# Reshaping a minibinder for a Nisaea hydrolase

The target is a HAD-IA family hydrolase from Nisaea. Its site combines hydrophobic side chains, exposed backbone and acidic residues, and a 79-residue minibinder lays two helices across it.

Target: MANGDPLRLVVFDMDGTLIDSQHHIIASMTRAFSANGLPAPDPAAVRAGVGLPLEAIFRSLLPGHGPALYGKLAEDYRDDHRSRLDRGERQEPLMPGAREVIERLDAAGYLIALATGKGTRGARHALEVHGLIDYFVTIQTADTAPGKPHPGMLLQAMDEAGVEASATIMVGDTVYDLETARNASVASVAVTWGYHERDALYSYGADALIDHFDDLDAAVERLLKNG

Starting binder: MSGEERIEEIEEMRKEAKEEFQQEMEQYQRNLKRRAEKHGDGGDQFEKVMDRIMKRNEQRYEEELEFLLEELIELEEEQ

Predicted starting complex, target first:
Amino acid sequence: MANGDPLRLVVFDMDGTLIDSQHHIIASMTRAFSANGLPAPDPAAVRAGVGLPLEAIFRSLLPGHGPALYGKLAEDYRDDHRSRLDRGERQEPLMPGAREVIERLDAAGYLIALATGKGTRGARHALEVHGLIDYFVTIQTADTAPGKPHPGMLLQAMDEAGVEASATIMVGDTVYDLETARNASVASVAVTWGYHERDALYSYGADALIDHFDDLDAAVERLLKNG
Amino acid sequence: MSGEERIEEIEEMRKEAKEEFQQEMEQYQRNLKRRAEKHGDGGDQFEKVMDRIMKRNEQRYEEELEFLLEELIELEEEQ
């Protein structure tokens, strides 16, 4: 096949999609709350907010407080993550099939990008530890773009890769990922093994919904229409 | 925050920006080499995409340094 065919882009969320991060996230939130004299947050409420900017999560968990506290919690949460990396704590495991699907998409000629609410250092470290970083052509994070559900991460990834929205797929596990895709006019694949429930993903209106990464290739090809 | 403390903070920000830029460029070069070694077809398109990404990353880095320099100049003029 001629290499003049238009390139296609698959953009992955990280937490809940590629990596199983809930225990580390809940632990870091709990320590940040403790450092500020607050009782541990409800784990279910923490999970519901994963994917949003940290201040939005803290506003949801602690309504009626102010930006100064939310900012301090965000700093303490980030510092906790950095400290855990410095201590050499075990990295969160990959979700089943994540490595293999990235390898298959790369072999099929797709460009691969990341769009994550995680900070740049943490996102790159996770990809490096799992030997996946060299597959990613662009990595959009809380440090590089406005957070979900703002479309900025997808718009920047598409701009950097030179790929149009009609040739781009967002893959994520939360309605925030789906809303980000909608706001960027990008088709979405929801995965059911992450932070948000199947019913929420379905009700929001993902363009495809998959239970295993083994099904991603076909979903992407179908949504991109012979892409 | 004192002017001197802000200057030190800006210098640390410049150091971090340089380190991040270098790490990103090394990663992109590895990605380019990896695909070029495996591929006959599609290599030219991928090469062009990676060249654009690396150029954009360099431009973003230069813009960040320019922004930080402008703040340093402003702080020096206020002292």
């Amino acid at each position: 096949m001629a290499n003049g065919d238009p390139l296609r882009l698959v953009v992955f969320d990280m937490d809940g999609t590629l990596i199983d991060s809930q225990h580390h996230i809940i632990a870091s939130m709990t320590r940040a709350f403790s450092a500020n004299g607050l009782p541990a947050p409800d784990p279910a409420a923490v999970r519901a907010g994963v994917g949003l900017p940290l201040e939005a999560i803290f506003r949801s968990l602690l309504p009626g407080h102010g930006p100064a506290l939310y900012g301090k919690l965000a700093e303490d949460y980030r510092d906790d993550h950095r400290s855990r990396l410095d201590r050499g704590e075990r990295q969160e495991p990959l979700m089943p099939g994540a490595r293999e699907v990235i390898e298959r998409l790369d072999a099929a000629g797709y460009l691969i990008a990341l769009a994550t609410g995680k900070g740049t250092r943490g996102a790159r470290h996770a990809l490096e530890v799992h030997g996946l970083i060299d597959y990613f052509v662009t990595i959009q994070t809380a440090d590089t773009a406005p957070g979900k559900p703002h479309p900025g991460m997808l718009l920047q990834a598409m701009d950097e890769a030179g790929v149009e929205a009609s040739a781009t797929i967002m893959v994520g596990d939360t309605v925030y990922d789906l809303e980000t895709a909608r706001n960027a006019s990008v088709a979405s694949v929801a995965v059911t093994w992450g932070y948000h429930e199947r019913d929420a993903l379905y009700s929001y209106g993902a363009d495809a919904l998959i239970d295993h990464f083994d099904d991603l290739d076909a979903a992407v090809e179908r949504l991109l229409k012979n892409g | 925050m004192s002017g001197e403390e802000r200057i030190e903070e800006i210098e640390e920000m410049r150091k971090e920006a340089k380190e991040e830029f270098q790490q990103e460029m090394e990663q992109y070069q590895r990605n380019l080499k990896r695909r070029a070694e495996k591929h006959g077809d599609g290599g030219d398109q991928f090469e062009k995409v990676m060249d654009r990404i690396m150029k954009r990353n360099e431009q973003r880095y230069e813009e960040e340094l320019e922004f930080l320099l402008e703040e340093l100049i402003e702080l020096e003029e206020e002292q």

All structures and binding effects here come from computer modelling, not measurement. Each design mutates the best binder so far, and only improvements carry forward.

## Asparagine 31 to serine, methionine 50 to alanine, arginine 52 to isoleucine, arginine 56 to valine

What do four smaller side chains do?

Prediction: Computed binding goes down. Ala50 loses methionine's contact with target Val137, and Ile52 loses a hydrogen bond to target Ala161's backbone. New packing against target Glu160 apparently cannot compensate.

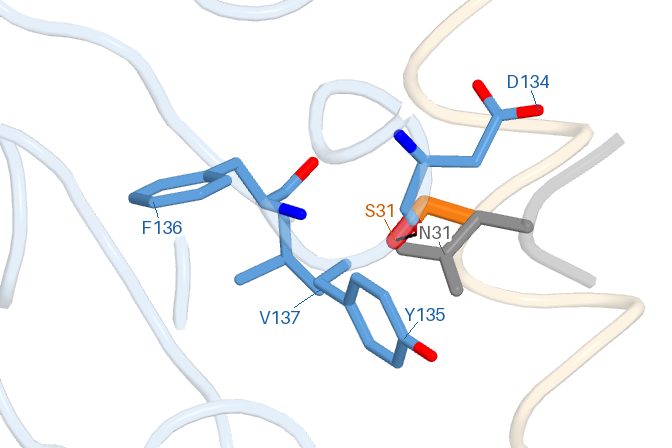
Asparagine 31 to serine near target Asp134 and Phe136, with the old side chain gray, the new orange and the target blue. Throughout, dashed lines are the polar contacts of just the one model drawn; the text goes by what most predictions agree on, which may be fewer bonds.

## Asparagine 31 to serine, arginine 34 to lysine, aspartate 44 to histidine, arginine 60 to histidine

How do these polar swaps fare?

Prediction: Predicted binding is sharply reduced, with no reliable placement of the binder. Arg34 and Arg60 originally form salt bridges with target Asp106 and Glu160, which their replacements may not sustain.

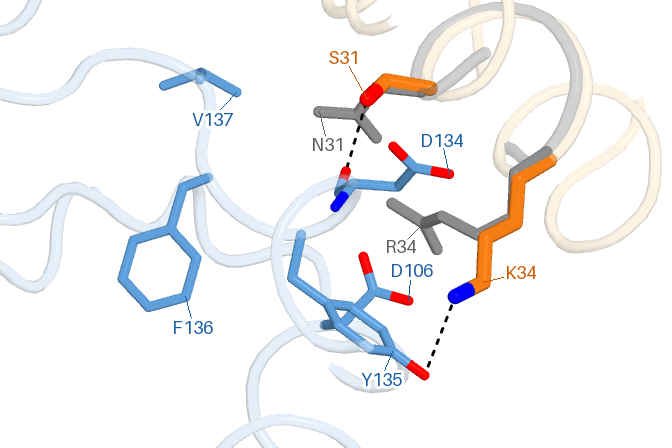
Asparagine 31 to serine and arginine 34 to lysine, near target Asp106 and Asp134.

## Arginine 30 to lysine, aspartate 41 to glycine, isoleucine 53 to valine

Does trimming these residues matter?

Prediction: The modelled interaction gets weaker. Lys30 touches target Asp134 without arginine's salt bridge, and the shorter Val53 no longer reaches target Val137.

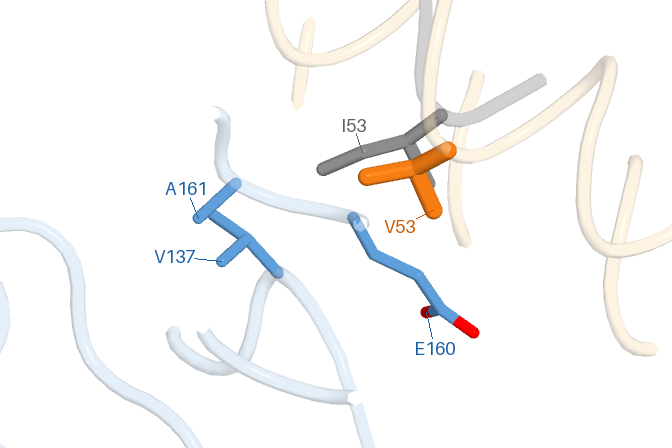
Isoleucine 53 to valine, near target Val137 and Glu160.

## Glutamine 45 to asparagine, isoleucine 53 to lysine, arginine 60 to lysine

How does the second helix take these mutations?

Prediction: They are predicted to impair binding. Lys53 gains a salt bridge to target Glu160 as position 60 loses one, and hydrophobic contact with target Val137 and Leu111 shrinks.

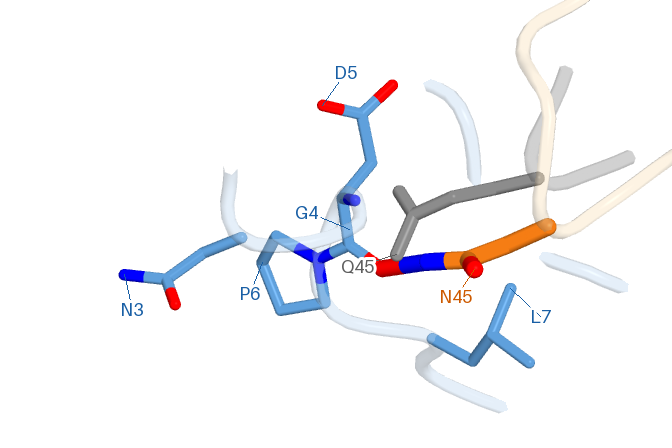
Glutamine 45 to asparagine, near target Gly4, Asp5 and Leu7.

## Tyrosine 28 to histidine, aspartate 44 to alanine, phenylalanine 46 to arginine, valine 49 to isoleucine

What follows when two aromatic residues change?

Prediction: Computed binding drops steeply, leaving the complex uncertain. Phe46 originally rests against target Leu111 and Val137, a greasy patch that probably suits arginine poorly.

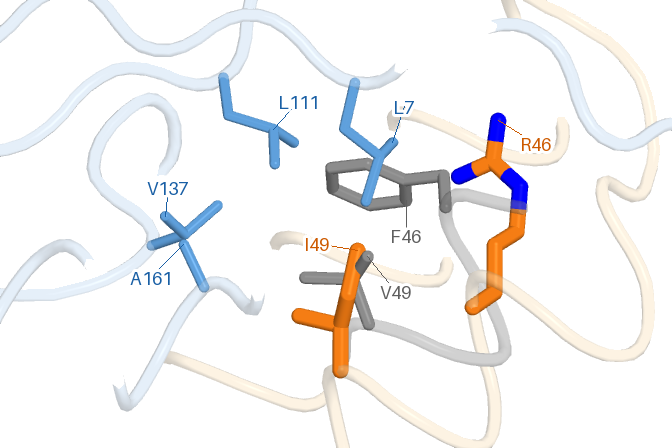
Valine 49 to isoleucine and phenylalanine 46 to arginine, near target Leu111 and Val137.

## Glutamate 9 to lysine, methionine 13 to leucine, glutamate 20 to aspartate

Do first-helix positions without steady target contacts matter?

Prediction: Computed binding goes up, making this the best design so far. Asp20 forms a salt bridge with target Arg121, and binder Arg56 gains one with target Glu160. Lys9 and Leu13 stay off the interface, though they could contribute indirectly.

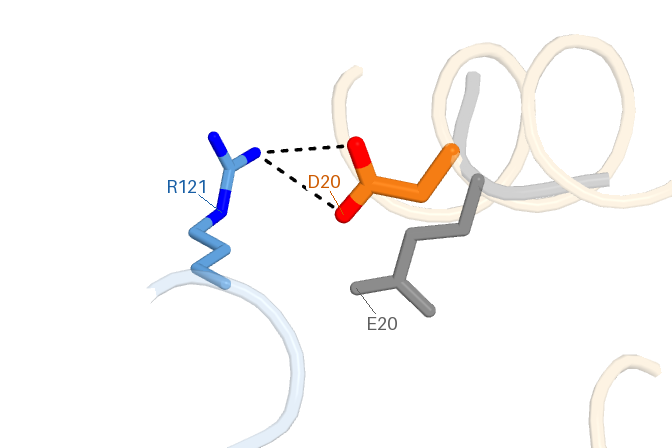
Glutamate 20 to aspartate, near target Arg121.

## Glutamine 27 to asparagine, arginine 34 to glutamine, arginine 60 to threonine

What about shorter, neutral side chains?

Prediction: The modelled interaction gets much weaker, without a dependable pose. Asn27 may be too short for glutamine's hydrogen bonds to the target backbone at Ile133 and Phe136, and Gln34 lacks the charge that pairs with target Asp106.

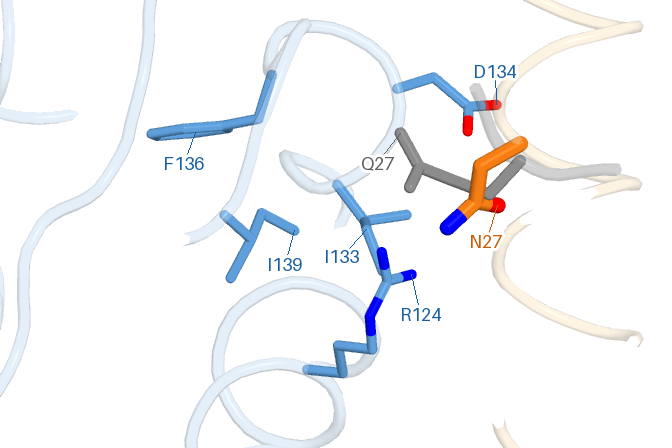
Glutamine 27 to asparagine, overlaid on the earlier pose near target Ile133 and Phe136.

## Glutamate 24 to arginine, tyrosine 28 to lysine, arginine 56 to phenylalanine

What does redistributing charge do?

Prediction: It is predicted to impair binding severely, and no clear pose emerges. The mutations remove Tyr28's ring from target Val137 and Thr138, along with Arg56's salt bridges to target Asp159 and Glu160.

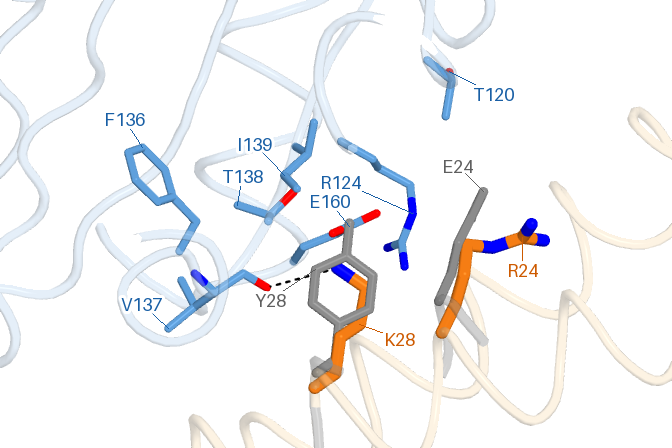
Tyrosine 28 to lysine and glutamate 24 to arginine, near target Arg124 and Val137.

## Glutamine 27 to asparagine, asparagine 31 to tryptophan, lysine 38 to leucine, isoleucine 53 to tryptophan

How does a design with two tryptophans fare?

Prediction: Computed binding falls sharply, and the binder's position is unresolved. Asn31 sits against the target backbone at Asp134 and Tyr135, where tryptophan may not fit.

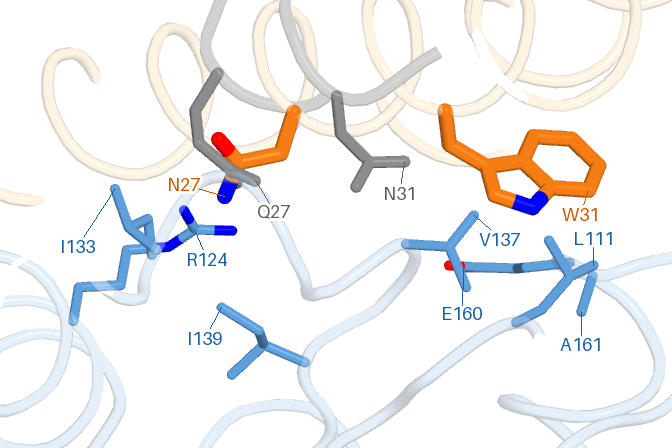
Asparagine 31 to tryptophan and glutamine 27 to asparagine, with target Ile133 and Val137.

## Glutamate 24 to proline, glutamine 27 to methionine, asparagine 31 to lysine, arginine 35 to methionine

What comes of remodelling the first helix?

Prediction: Predicted binding is greatly reduced, with no trustworthy pose. Gln27, Asn31 and Arg35 all donate hydrogen bonds to the target backbone, which methionine side chains cannot do. Proline may also distort the helix.

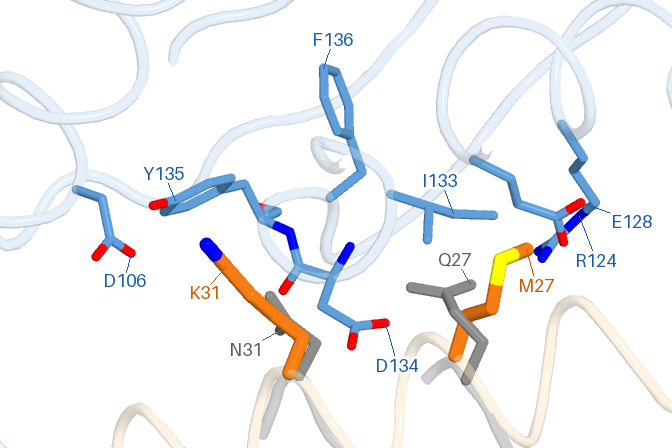
Asparagine 31 to lysine and glutamine 27 to methionine, overlaid on the earlier pose near target Ile133 and Asp134.

## Asparagine 31 to threonine, lysine 38 to glutamine, aspartate 41 to asparagine, isoleucine 53 to valine

How do these modest substitutions add up?

Prediction: They are predicted to improve binding, and all four carry forward. Thr31 keeps a backbone hydrogen bond to target Asp134 and adds contact with target Val137, plausibly through its methyl group. Loop residue Asn41 engages target Asn3 and Gly4, while Gln38 gives up a salt bridge to target Asp106.

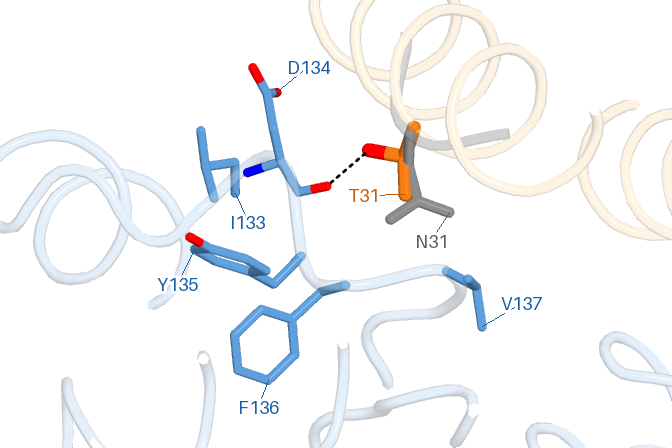
Asparagine 31 to threonine, near target Asp134 and Val137.

## Tyrosine 28 to phenylalanine, arginine 30 to methionine, valine 49 to leucine, arginine 52 to glutamate

What happens with two fewer arginines?

Prediction: The modelled interaction becomes far weaker, its geometry uncertain. Met30 cannot keep the salt bridge to target Asp134, and Glu52 may be repelled by target Asp159 and Glu160.

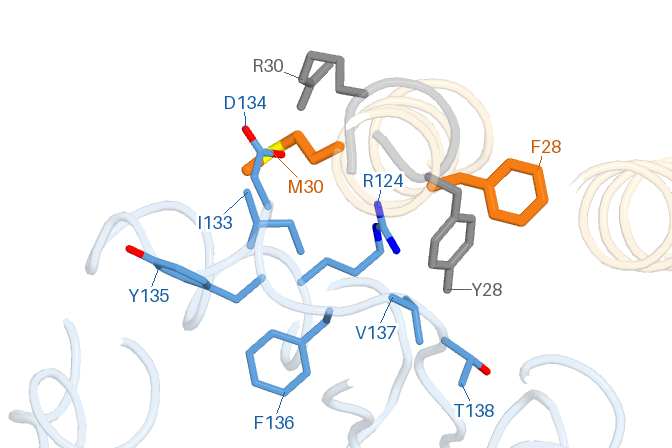
Tyrosine 28 to phenylalanine and arginine 30 to methionine, overlaid on the earlier pose near target Arg124 and Asp134.

## Histidine 39 to phenylalanine, glycine 42 to tyrosine, valine 49 to isoleucine

What does a bulkier connecting loop do?

Prediction: The modelled interaction gets stronger, and this becomes the best design so far. Two largely idle positions now engage: Phe39 meets target Met1 and Gly109, while Tyr42 lies against target Met1, Asp5 and Leu7 and hydrogen bonds to nearby backbone. Ile49 retains contact with target Ala161.

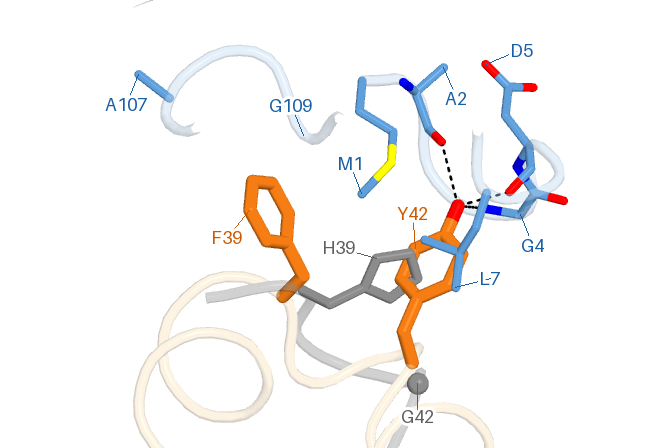
Glycine 42 to tyrosine and histidine 39 to phenylalanine, near target Met1, Leu7 and Gly109.

## Glutamate 24 to tyrosine, tyrosine 28 to phenylalanine, phenylalanine 39 to leucine, arginine 60 to isoleucine

How does a less polar face perform?

Prediction: Predicted binding is essentially unchanged, so the mutations are not kept. Phe28 trades hydrogen bonds to target Arg124 and Ile139 for packing. Tyr24 adds contact with target Thr120, while Leu39 loses target Met1.

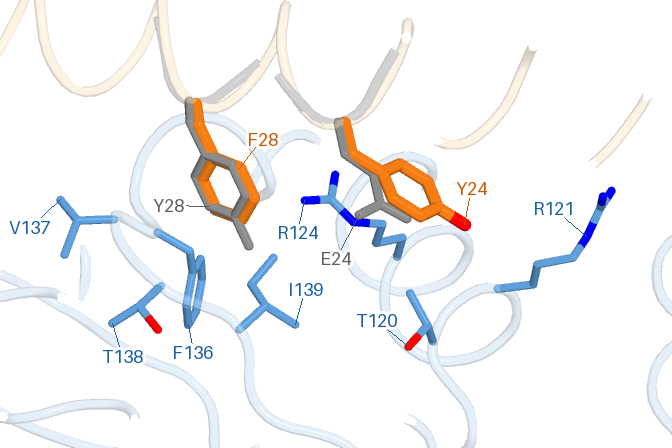
Tyrosine 28 to phenylalanine and glutamate 24 to tyrosine, near target Thr120 and Arg124.

## Glutamate 24 to aspartate, arginine 34 to glycine, arginine 35 to methionine

What if neighboring arginines change together?

Prediction: Computed binding plunges, and no convincing complex forms. Neither replacement can keep its salt bridge to target Asp106, and glycine may loosen the helix.

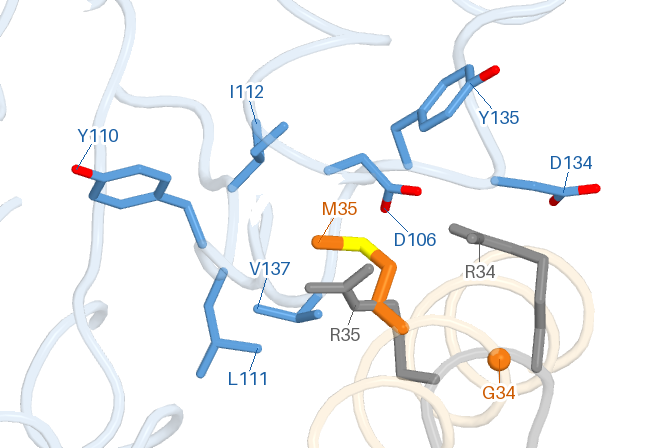
Arginine 35 to methionine and arginine 34 to glycine, overlaid on the earlier pose near target Asp106.

## Glutamate 24 to glutamine, isoleucine 49 to tyrosine, arginine 52 to aspartate, valine 53 to arginine

What does shifting an arginine along the helix do?

Prediction: The set is predicted to impair binding greatly. Asp52 loses arginine's backbone hydrogen bonds to target Asp159 and Glu160, and Tyr49 only grazes target Ala161. New salt bridges from Arg53 and Arg60 to target Glu160 appear insufficient.

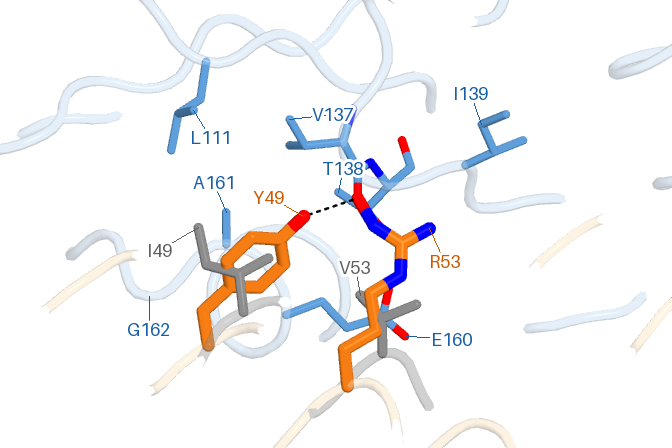
Valine 53 to arginine and isoleucine 49 to tyrosine, near target Glu160 and Ala161.

## Glutamate 24 to alanine, arginine 35 to lysine, phenylalanine 39 to isoleucine

How do these lighter side chains compare?

Prediction: Computed binding holds about level, and the mutations are set aside. Lys35 preserves the salt bridge to target Asp106, Ile39 exchanges target Met1 for Leu7, and Ala24 largely lets go of target Arg124.

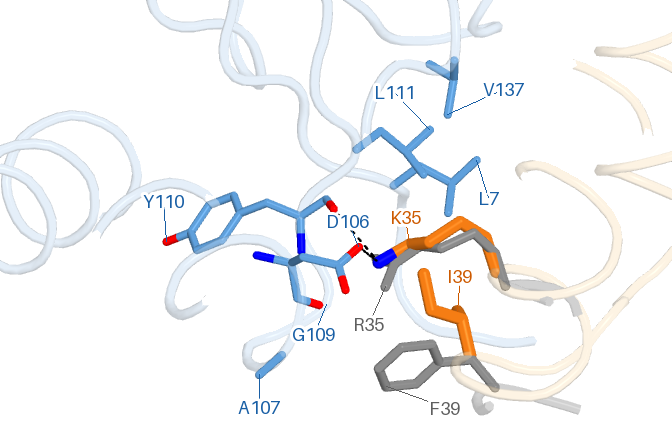
Arginine 35 to lysine and phenylalanine 39 to isoleucine, near target Leu7 and Asp106.

## What this target wants from a binder

The best design overall carries Lys9, Leu13, Asp20, Thr31, Gln38, Phe39, Asn41, Tyr42, Ile49 and Val53, and is predicted to bind far better than the start.

Final binder: MSGEERIEKIEELRKEAKEDFQQEMEQYQRTLKRRAEQFGNYGDQFEKIMDRVMKRNEQRYEEELEFLLEELIELEEEQ

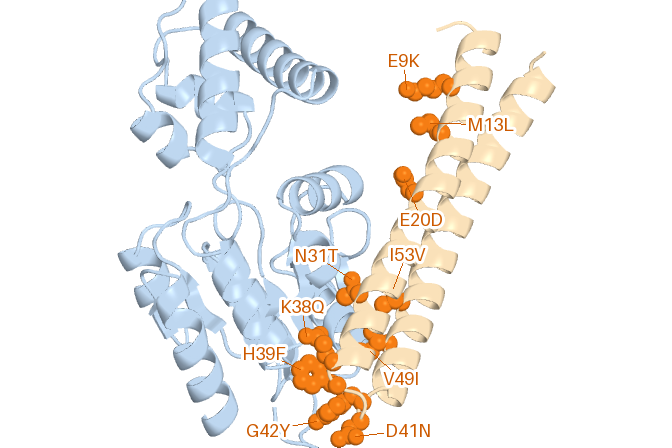
The final complex, with the target pale blue, the binder pale orange and mutated side chains as orange spheres.

Because mutations come in groups, individual roles are inferences. On the first helix, the predictions favor Asp20 opposite target Arg121, Gln27 bonding to target backbone, and tyrosine or phenylalanine at 28 with compact Thr31 beside target Val137. They also favor arginines at 30 and 34 and a positive residue at 35, facing target Asp134 and Asp106.

In the loop, they favor a hydrophobic residue at 39 and Tyr42 against the target's N-terminus. On the second helix, they favor Phe46, modest aliphatic residues at 49 and 53, and arginines at 52 and 56 beside target Asp159 and Glu160.

The predictions argue against replacing Gln27 or Arg34, and against bulk at 31, charge at 46, an acid at 52, or large or charged residues at 53.